The target is an HPr family phosphocarrier protein from an uncultured Oscillibacter species, and the sequence used may be one domain of it. The binding site is a largely helical face on which an exposed hydrophobic patch is bordered by basic side chains. The binder is a 68-residue minibinder with three helices. No experiment lies behind what follows: structures and binding effects alike are computed predictions.

Target sequence: MKQFAYTIADPVGIHARPAGLLAKFAKTLDSSITITKGGKSAAATKLMVVMGLGVKTGEIITITMEGGDEEANAAAMERFCKENMQKHVKLCVEPKKAAVLNEKPPPLKI

Starting binder sequence: SMREAMELLGKVLPIFIKLFPDINALSEEDHRLIDEIDAEIEQMPDGIYDLVDKVQARAQEIVKEMNQ

In silico complex, binder last:
Amino acid sequence: MKQFAYTIADPVGIHARPAGLLAKFAKTLDSSITITKGGKSAAATKLMVVMGLGVKTGEIITITMEGGDEEANAAAMERFCKENMQKHVKLCVEPKKAAVLNEKPPPLKI
Amino acid sequence: SMREAMELLGKVLPIFIKLFPDINALSEEDHRLIDEIDAEIEQMPDGIYDLVDKVQARAQEIVKEMNQ
């Protein structure tokens, strides 16, 4: 068993699009992946149940990998969260007035 | 299609209404239905996710009204 905690930074929390991306990614891994918030758990592969956890911005989830290549899968899942759940495209709303919104050559050193 | 999307979202709403008050209230049949619905969502155009979010918000409003 391998697990890690992740703090949700998205102002909307875990909404449908990231939940869908998470479910797709989880299906590619050979571990049983469970997402827990408080006393509530959902299989990472079940988009609607993950949304049902009601995770909001600033809340901490625990992601648990059981079976398969647990260490590699945990590392892959943690990277997925950092790339897809930590990033918000919201900053491309207003700063694009002067700078073209498609101009983000130096946006991401994270 | 839009018709397919609306039919799918009509299945999503009742499940969210049941799910949000108590995630453990879901029966084995509900979980099978969720698996089918999740699979349908994955086959839809990317815009479906915004609609699912609107259905989630509507479900939460309904649950609040039920508690009044």

On the target, Leu47, Met48, Val49, Met51 and Gly52 form the patch, with Ala16 beside it and Arg17, Lys24, Lys27, Lys40 and Lys46 around the rim. Each candidate carries several swaps and is compared with the parent, the best design so far, which is initially the starting binder.

The first candidate has tyrosine in place of Leu19, leucine in place of Phe20 and glycine in place of Ile23. Relative to the parent, the predicted interaction is weaker. Tyr19 adds a hydrogen bond to the backbone of target Val49, but position 20 leaves target Gly52, and the loop glycine has no side chain to rest on target Lys40 and Val49. The new bond apparently does not make up for the other changes.

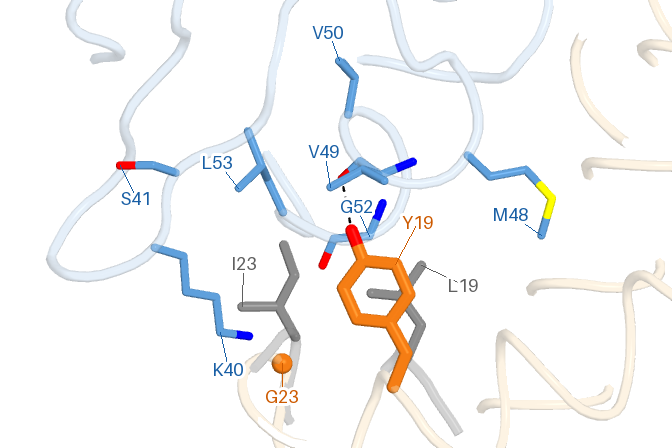
Tyrosine in place of Leu19 and glycine in place of Ile23 near target Val49 and Gly52, with old side chains gray, new ones orange and target residues blue. The close-ups each come from a single predicted structure, whose polar contacts are dashed; the description keeps to bonds found in a majority of the models.

Introduced together, arginine in place of Asp38, isoleucine in place of Tyr49 and tyrosine in place of Val52 are a large setback for predicted binding. Asp38 hydrogen-bonds to the backbone of target Leu47 and Met48, whereas arginine loses both bonds and brings a positive charge close to target Lys27. Ile49 reaches less of the target than tyrosine does, and Tyr52 extends onto target Leu47 and Met48. Any of the three could contribute.

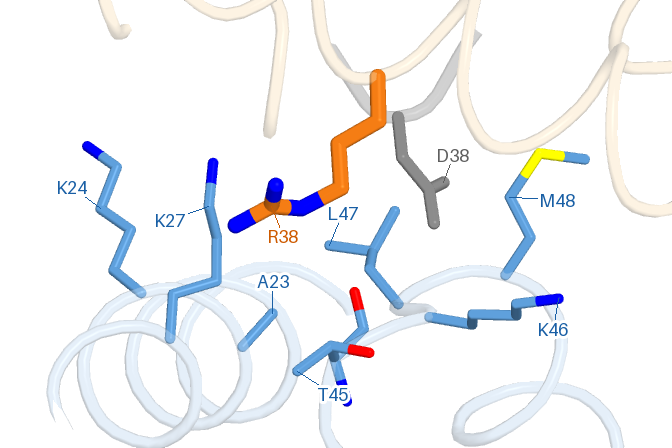
Arginine in place of Asp38, beside target Lys27, Leu47 and Met48.

When lysine is put in place of Leu19 and leucine in place of Ile41, computed affinity roughly holds. Lys19 gives up target Gly52, which the binder's Ile23 now touches, and position 41 shifts from target Leu47 to Met48. Neighbours seem able to compensate here. The parent is retained.

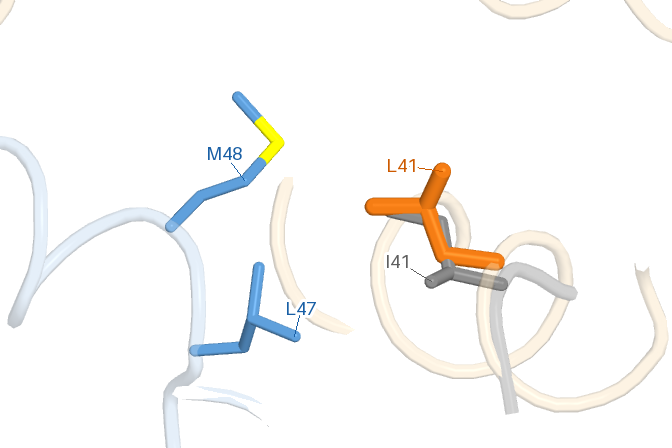
Leucine in place of Ile41, with target Leu47 and Met48.

With alanine in place of Asp46 and tyrosine in place of Val52, predicted binding goes down sharply. Alanine forfeits a salt bridge to target Arg17. Tyr52 keeps valine's contacts with target Ala16 and Met51 and adds Leu47 and Met48. Both candidates carrying this tyrosine fare badly, which suggests that the ring crowds a space suited to valine.

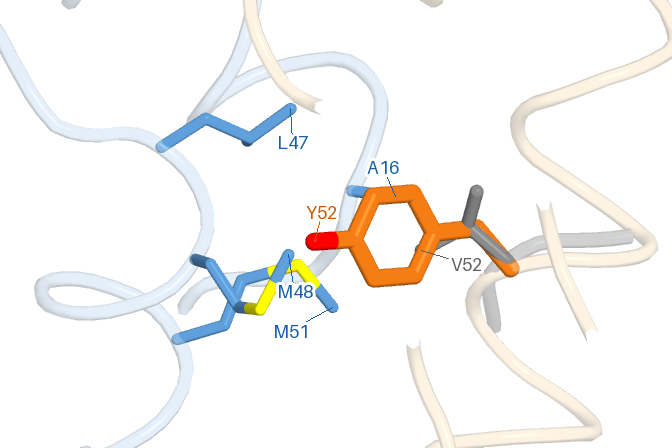
Tyrosine in place of Val52, among target Ala16, Leu47, Met48 and Met51.

Following the introduction of glutamine in place of Pro21 and lysine in place of Gln56, the binder is predicted to bind more strongly. Position 21 has no lasting target contact in either form, and Lys56 lies against target Met51 as glutamine does. Elsewhere, the binder's Leu19 gains target Met48 and Val49 and its Ile23 gains Leu53, while its His31 and Ile34 each lose a contact. Removing a helical proline may let the first helix settle differently, but neither swap is tested alone. This candidate becomes the parent.

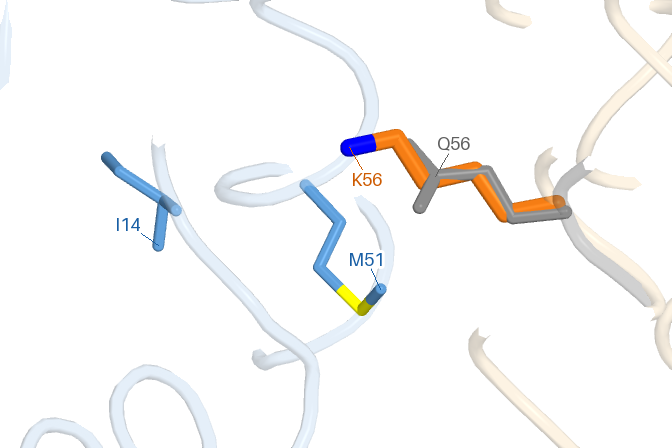
Lysine in place of Gln56, near target Ile14 and Met51.

Relative to the new parent, tryptophan in place of Phe16, methionine in place of Ile23 and glutamate in place of Tyr49 make the modelled interaction much weaker. Trp16 stays on target Met48 and Met51 and adds a backbone hydrogen bond to the former, but Met23 only grazes the surface that isoleucine covers. Glu49 remains against target Ala16 and Arg17, while the binder's Asp46 loses its bonds to that arginine. The cost may be spread over several sites.

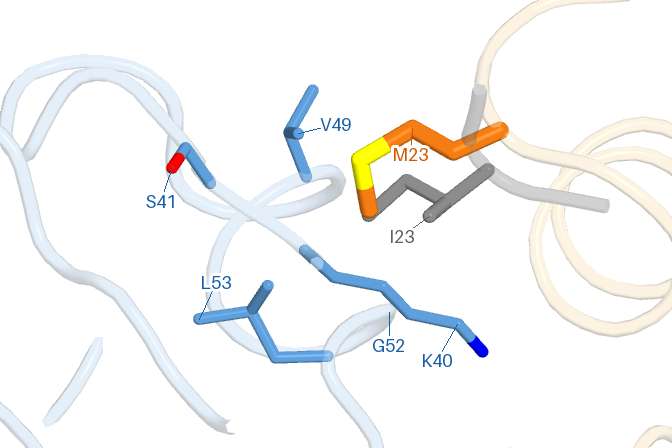
Methionine in place of Ile23, near target Lys40, Val49 and Leu53.

Introduced into the parent, isoleucine in place of Phe16, serine in place of Phe20 and isoleucine in place of Asp38 are a major setback for computed binding. Positions 16 and 20 both come away from the target. Ile38 touches target Lys46, Leu47 and Met48, but a hydrocarbon side chain cannot accept the hydrogen bonds that aspartate takes from their backbone at the latter two residues.

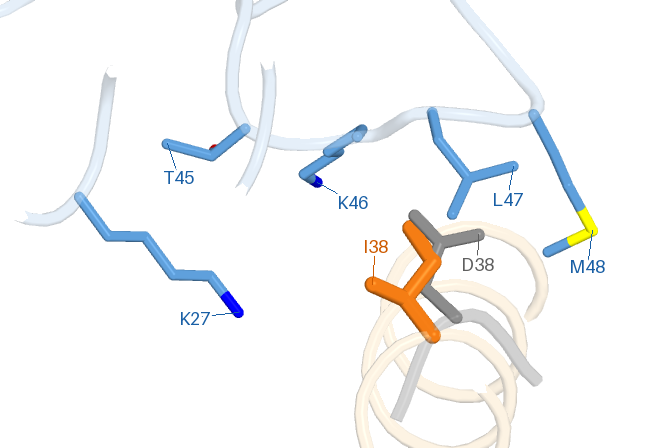
Isoleucine in place of Asp38, beside target Lys46, Leu47 and Met48.

When the swaps are isoleucine in place of Phe16, tyrosine in place of Ile23 and phenylalanine in place of Asp38, predicted affinity falls steeply. Tyr23 adds a hydrogen bond to the backbone of target Ser41, but Ile16 does not reach target Met51, and Phe38 offers packing without hydrogen bonds. Gains at the edge seem unable to offset losses at the centre.

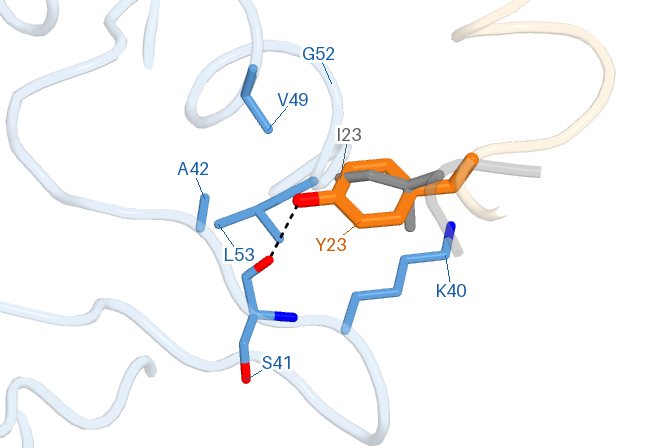
Tyrosine in place of Ile23, with target Lys40, Ser41, Val49 and Leu53.

With valine in place of Ile15, tyrosine in place of Asp35 and isoleucine in place of Asp53, modelled binding goes down a long way. Val15 still touches target Met48. Tyr35, however, reduces a salt bridge with target Lys46 to simple packing, and Ile53 loses both the contact with target His15 and the hydrogen bond to the backbone of Ala16. The two lost carboxylates are the likelier cause.

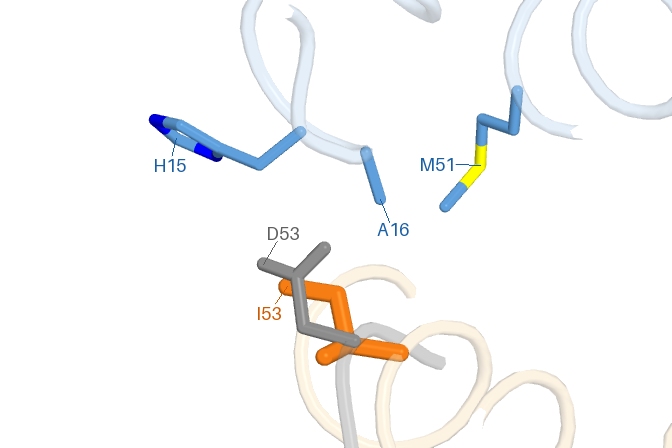
Isoleucine in place of Asp53, next to target His15, Ala16 and Met51.

Following the introduction of lysine in place of Glu4, methionine in place of Ile15 and aspartate in place of Asn24, the binder is expected to bind more strongly. Position 4 makes no regular contact, and Met15 takes over isoleucine's packing on target Met48. Whereas Asn24 only brushes target Gly39, Asp24 forms a salt bridge with target Lys40. That charge pair is a plausible, though not isolated, source of the gain. All three swaps pass into the next parent.

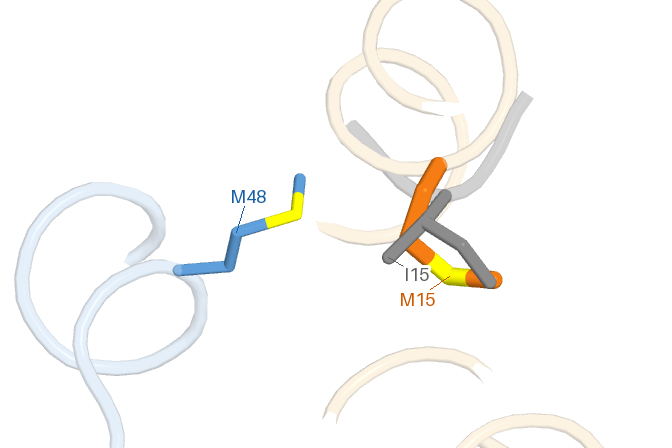
Methionine in place of Ile15, against target Met48.

Relative to this parent, threonine in place of Ile34, methionine in place of Ile41 and alanine in place of Asp46 leave the predicted interaction about the same. Thr34 and Met41 preserve packing on target Val49 and Leu47, respectively. Ala46 loses its bonds to target Arg17, while the binder's Asp22 gains a salt bridge with target Lys40. Since the alanine is tolerated here, Tyr52 becomes the main suspect in their earlier pairing. The parent stands.

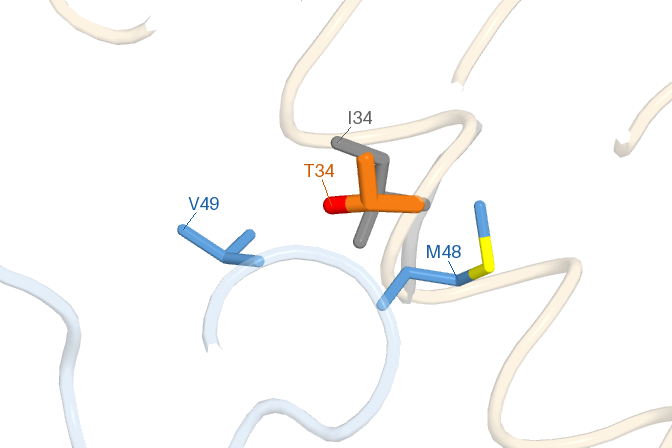
Threonine in place of Ile34, with target Met48 and Val49.

Introduced as a pair, methionine in place of Leu19 and methionine in place of Phe20 are a setback for predicted binding. Met19 touches the same target residues as leucine, and Met20 lets go of target Gly52. The greater flexibility of methionine may carry a cost, but the contacts do not settle the matter.

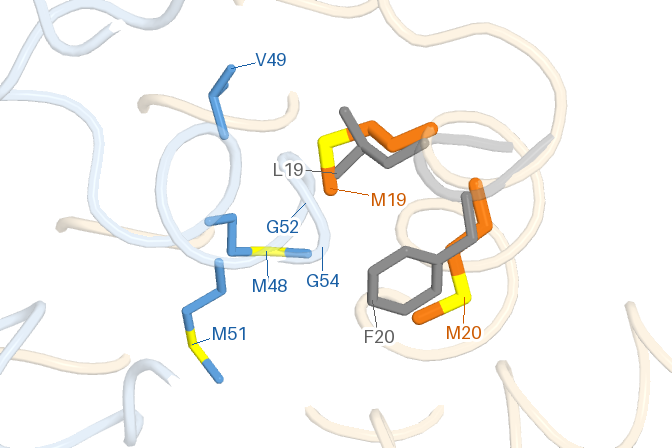
Methionine in place of both Leu19 and Phe20, near target Met48, Val49 and Gly52.

When glutamate is put in place of Leu19 and glycine in place of Asp38, computed affinity falls. Glu19 keeps target Gly52 but loses Met48 and Val49, which are poor partners for a charge. Gly38 has no persistent contact, so the two hydrogen bonds to the target backbone disappear.

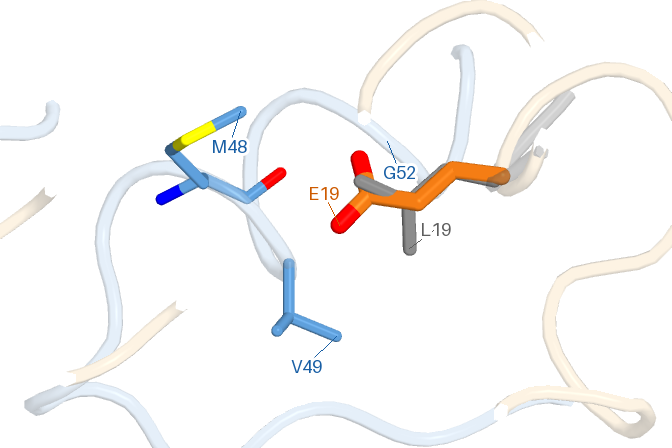
Glutamate in place of Leu19, near target Met48, Val49 and Gly52.

With leucine in place of Phe16, phenylalanine in place of Asp24 and threonine in place of Glu42, predicted binding goes down. Leu16 still meets target Met48 and Met51. Phe24 merely leans on target Lys40, and Thr42 reaches neither target Lys24 nor Lys27. Two salt bridges to the basic rim are lost, which may account for the decline.

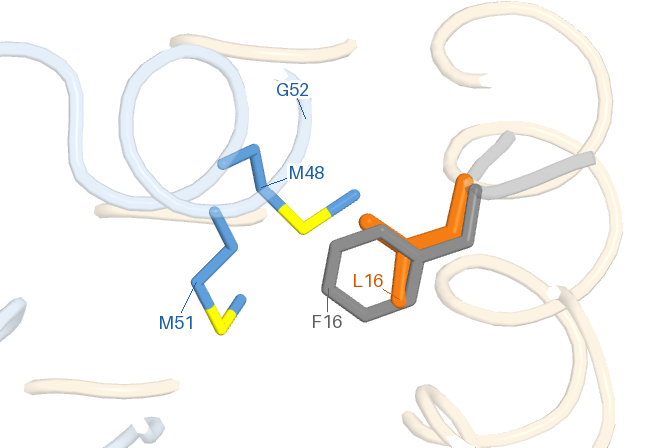
Leucine in place of Phe16, with target Met48, Met51 and Gly52.

Following the introduction of isoleucine in place of Val12 and methionine in place of Gln60, the binder is modelled to bind about as strongly as before. Ile12 firms up a marginal contact with target Met48, and Met60 loses a faint one with target Gly54. Both positions appear peripheral, and neither swap is kept.

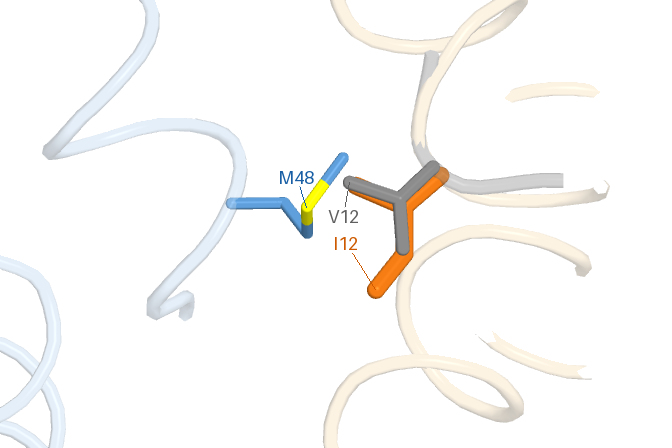
Isoleucine in place of Val12, beside target Met48.

Relative to the parent, glutamate in place of Phe20 and asparagine in place of Asp22 make the predicted interaction neither clearly stronger nor weaker. Glu20 leaves target Gly52, which the binder's Ile23 picks up, and Asn22 loses only a glancing contact with target Lys40. The Phe20 ring thus appears dispensable, and its loss alone is a poor explanation for earlier declines. The parent is unchanged.

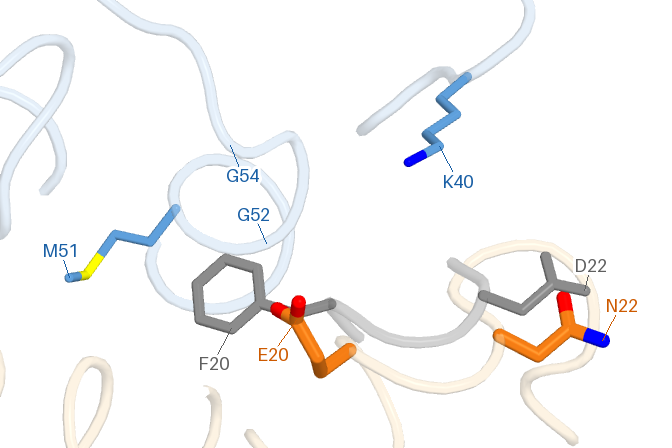
Glutamate in place of Phe20 and asparagine in place of Asp22, near target Lys40 and Gly52.

Introduced together, tyrosine in place of Phe16 and threonine in place of Asp38 are a severe setback for computed binding. Tyr16 retains the packing on target Met48 and Met51 and hydrogen-bonds to the backbone of Met48. Thr38 touches target Leu47 but makes neither of aspartate's hydrogen bonds, so polarity alone seems insufficient there.

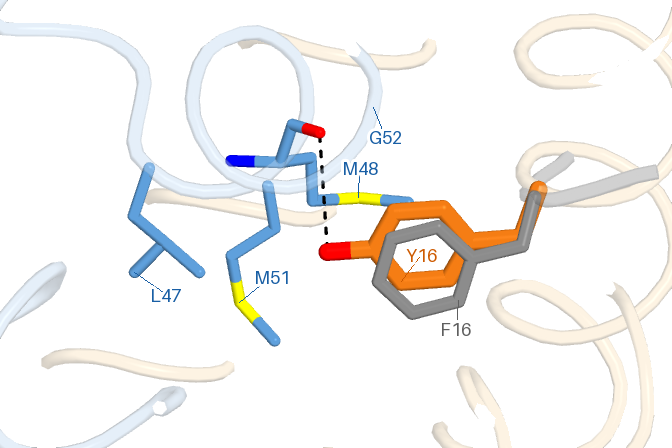
Tyrosine in place of Phe16, among target Leu47, Met48, Met51 and Gly52.

When proline is put in place of Ile34 and aspartate in place of Glu42, predicted affinity falls. Pro34 still touches target Val49, although proline may strain the binder's second helix. The shorter Asp42 pairs with target Lys24 instead of Lys27. Either the strain or the altered reach could be responsible.

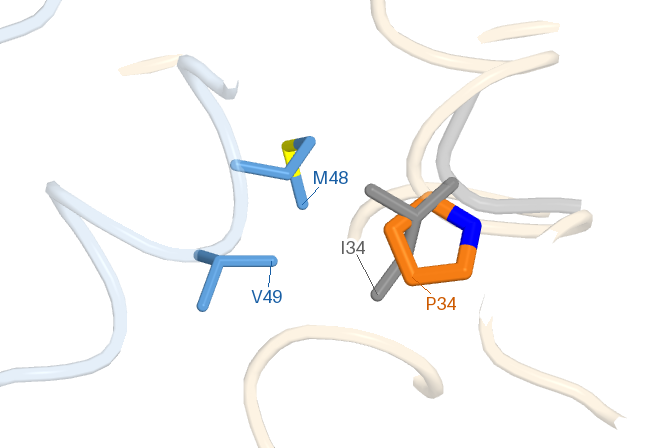
Proline in place of Ile34, with target Met48 and Val49.

With leucine in place of Phe16, glutamine in place of Phe20 and serine in place of Asp38, modelled binding goes down markedly. Leu16 holds target Met48 but not Met51, Gln20 loses target Gly52, and Ser38 scarcely reaches target Leu47 and Met48. The changes at positions 16 and 38 are the more probable causes.

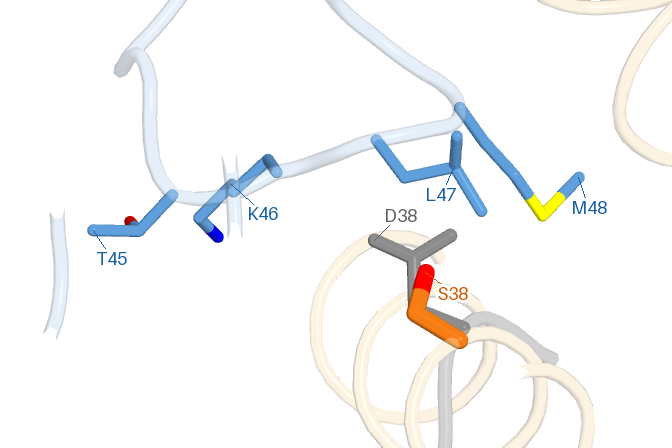
Serine in place of Asp38, near target Lys46, Leu47 and Met48.

The best design overall is therefore the standing parent, which differs from the start by Lys4, Met15, Gln21, Asp24 and Lys56. It is predicted to bind far better than the starting binder, and its interface is modelled with confidence. In that model, Lys56 also hydrogen-bonds to the backbone of target Ile14.

Final binder sequence: SMRKAMELLGKVLPMFIKLFQDIDALSEEDHRLIDEIDAEIEQMPDGIYDLVDKVKARAQEIVKEMNQ

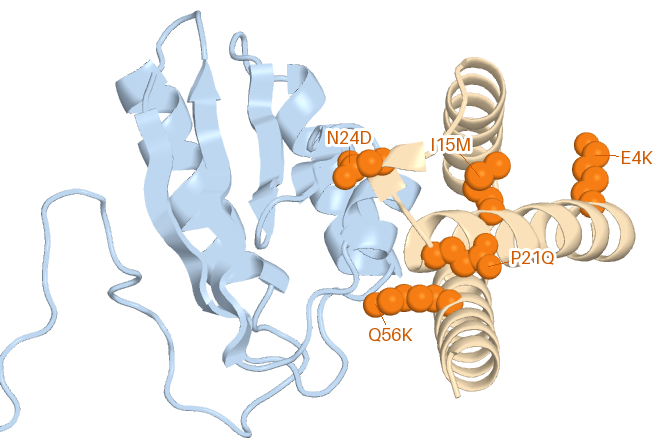
The whole final complex, with the target pale blue, the binder pale orange and side chains that differ from the start as orange spheres.

The predictions favor a binder that covers the target's hydrophobic patch with well-fitted nonpolar side chains: phenylalanine at 16 against target Met48 and Met51, leucine at 19 and isoleucine at 23 around target Val49, and a small residue such as valine at 52 against target Ala16 and Met51. They also favor aspartate at binder positions 38 and 53, where it hydrogen-bonds to the target backbone at Leu47 and Met48 and at Ala16. Every candidate that replaces Phe16 or Asp38 fares worse, although always alongside other swaps.

Around the rim, the models prefer acidic partners for the target's basic residues, with the binder's Asp24 facing Lys40, Asp35 facing Lys46, Glu42 facing Lys27 and Asp50 facing Arg17. Binder positions 12, 20, 22, 41, 46 and 60 appear more forgiving. The predictions argue against a bulky ring at 52, proline within the contacting helices, positive charge near target Lys27, and trading a well-placed carboxylate for extra hydrophobic contact.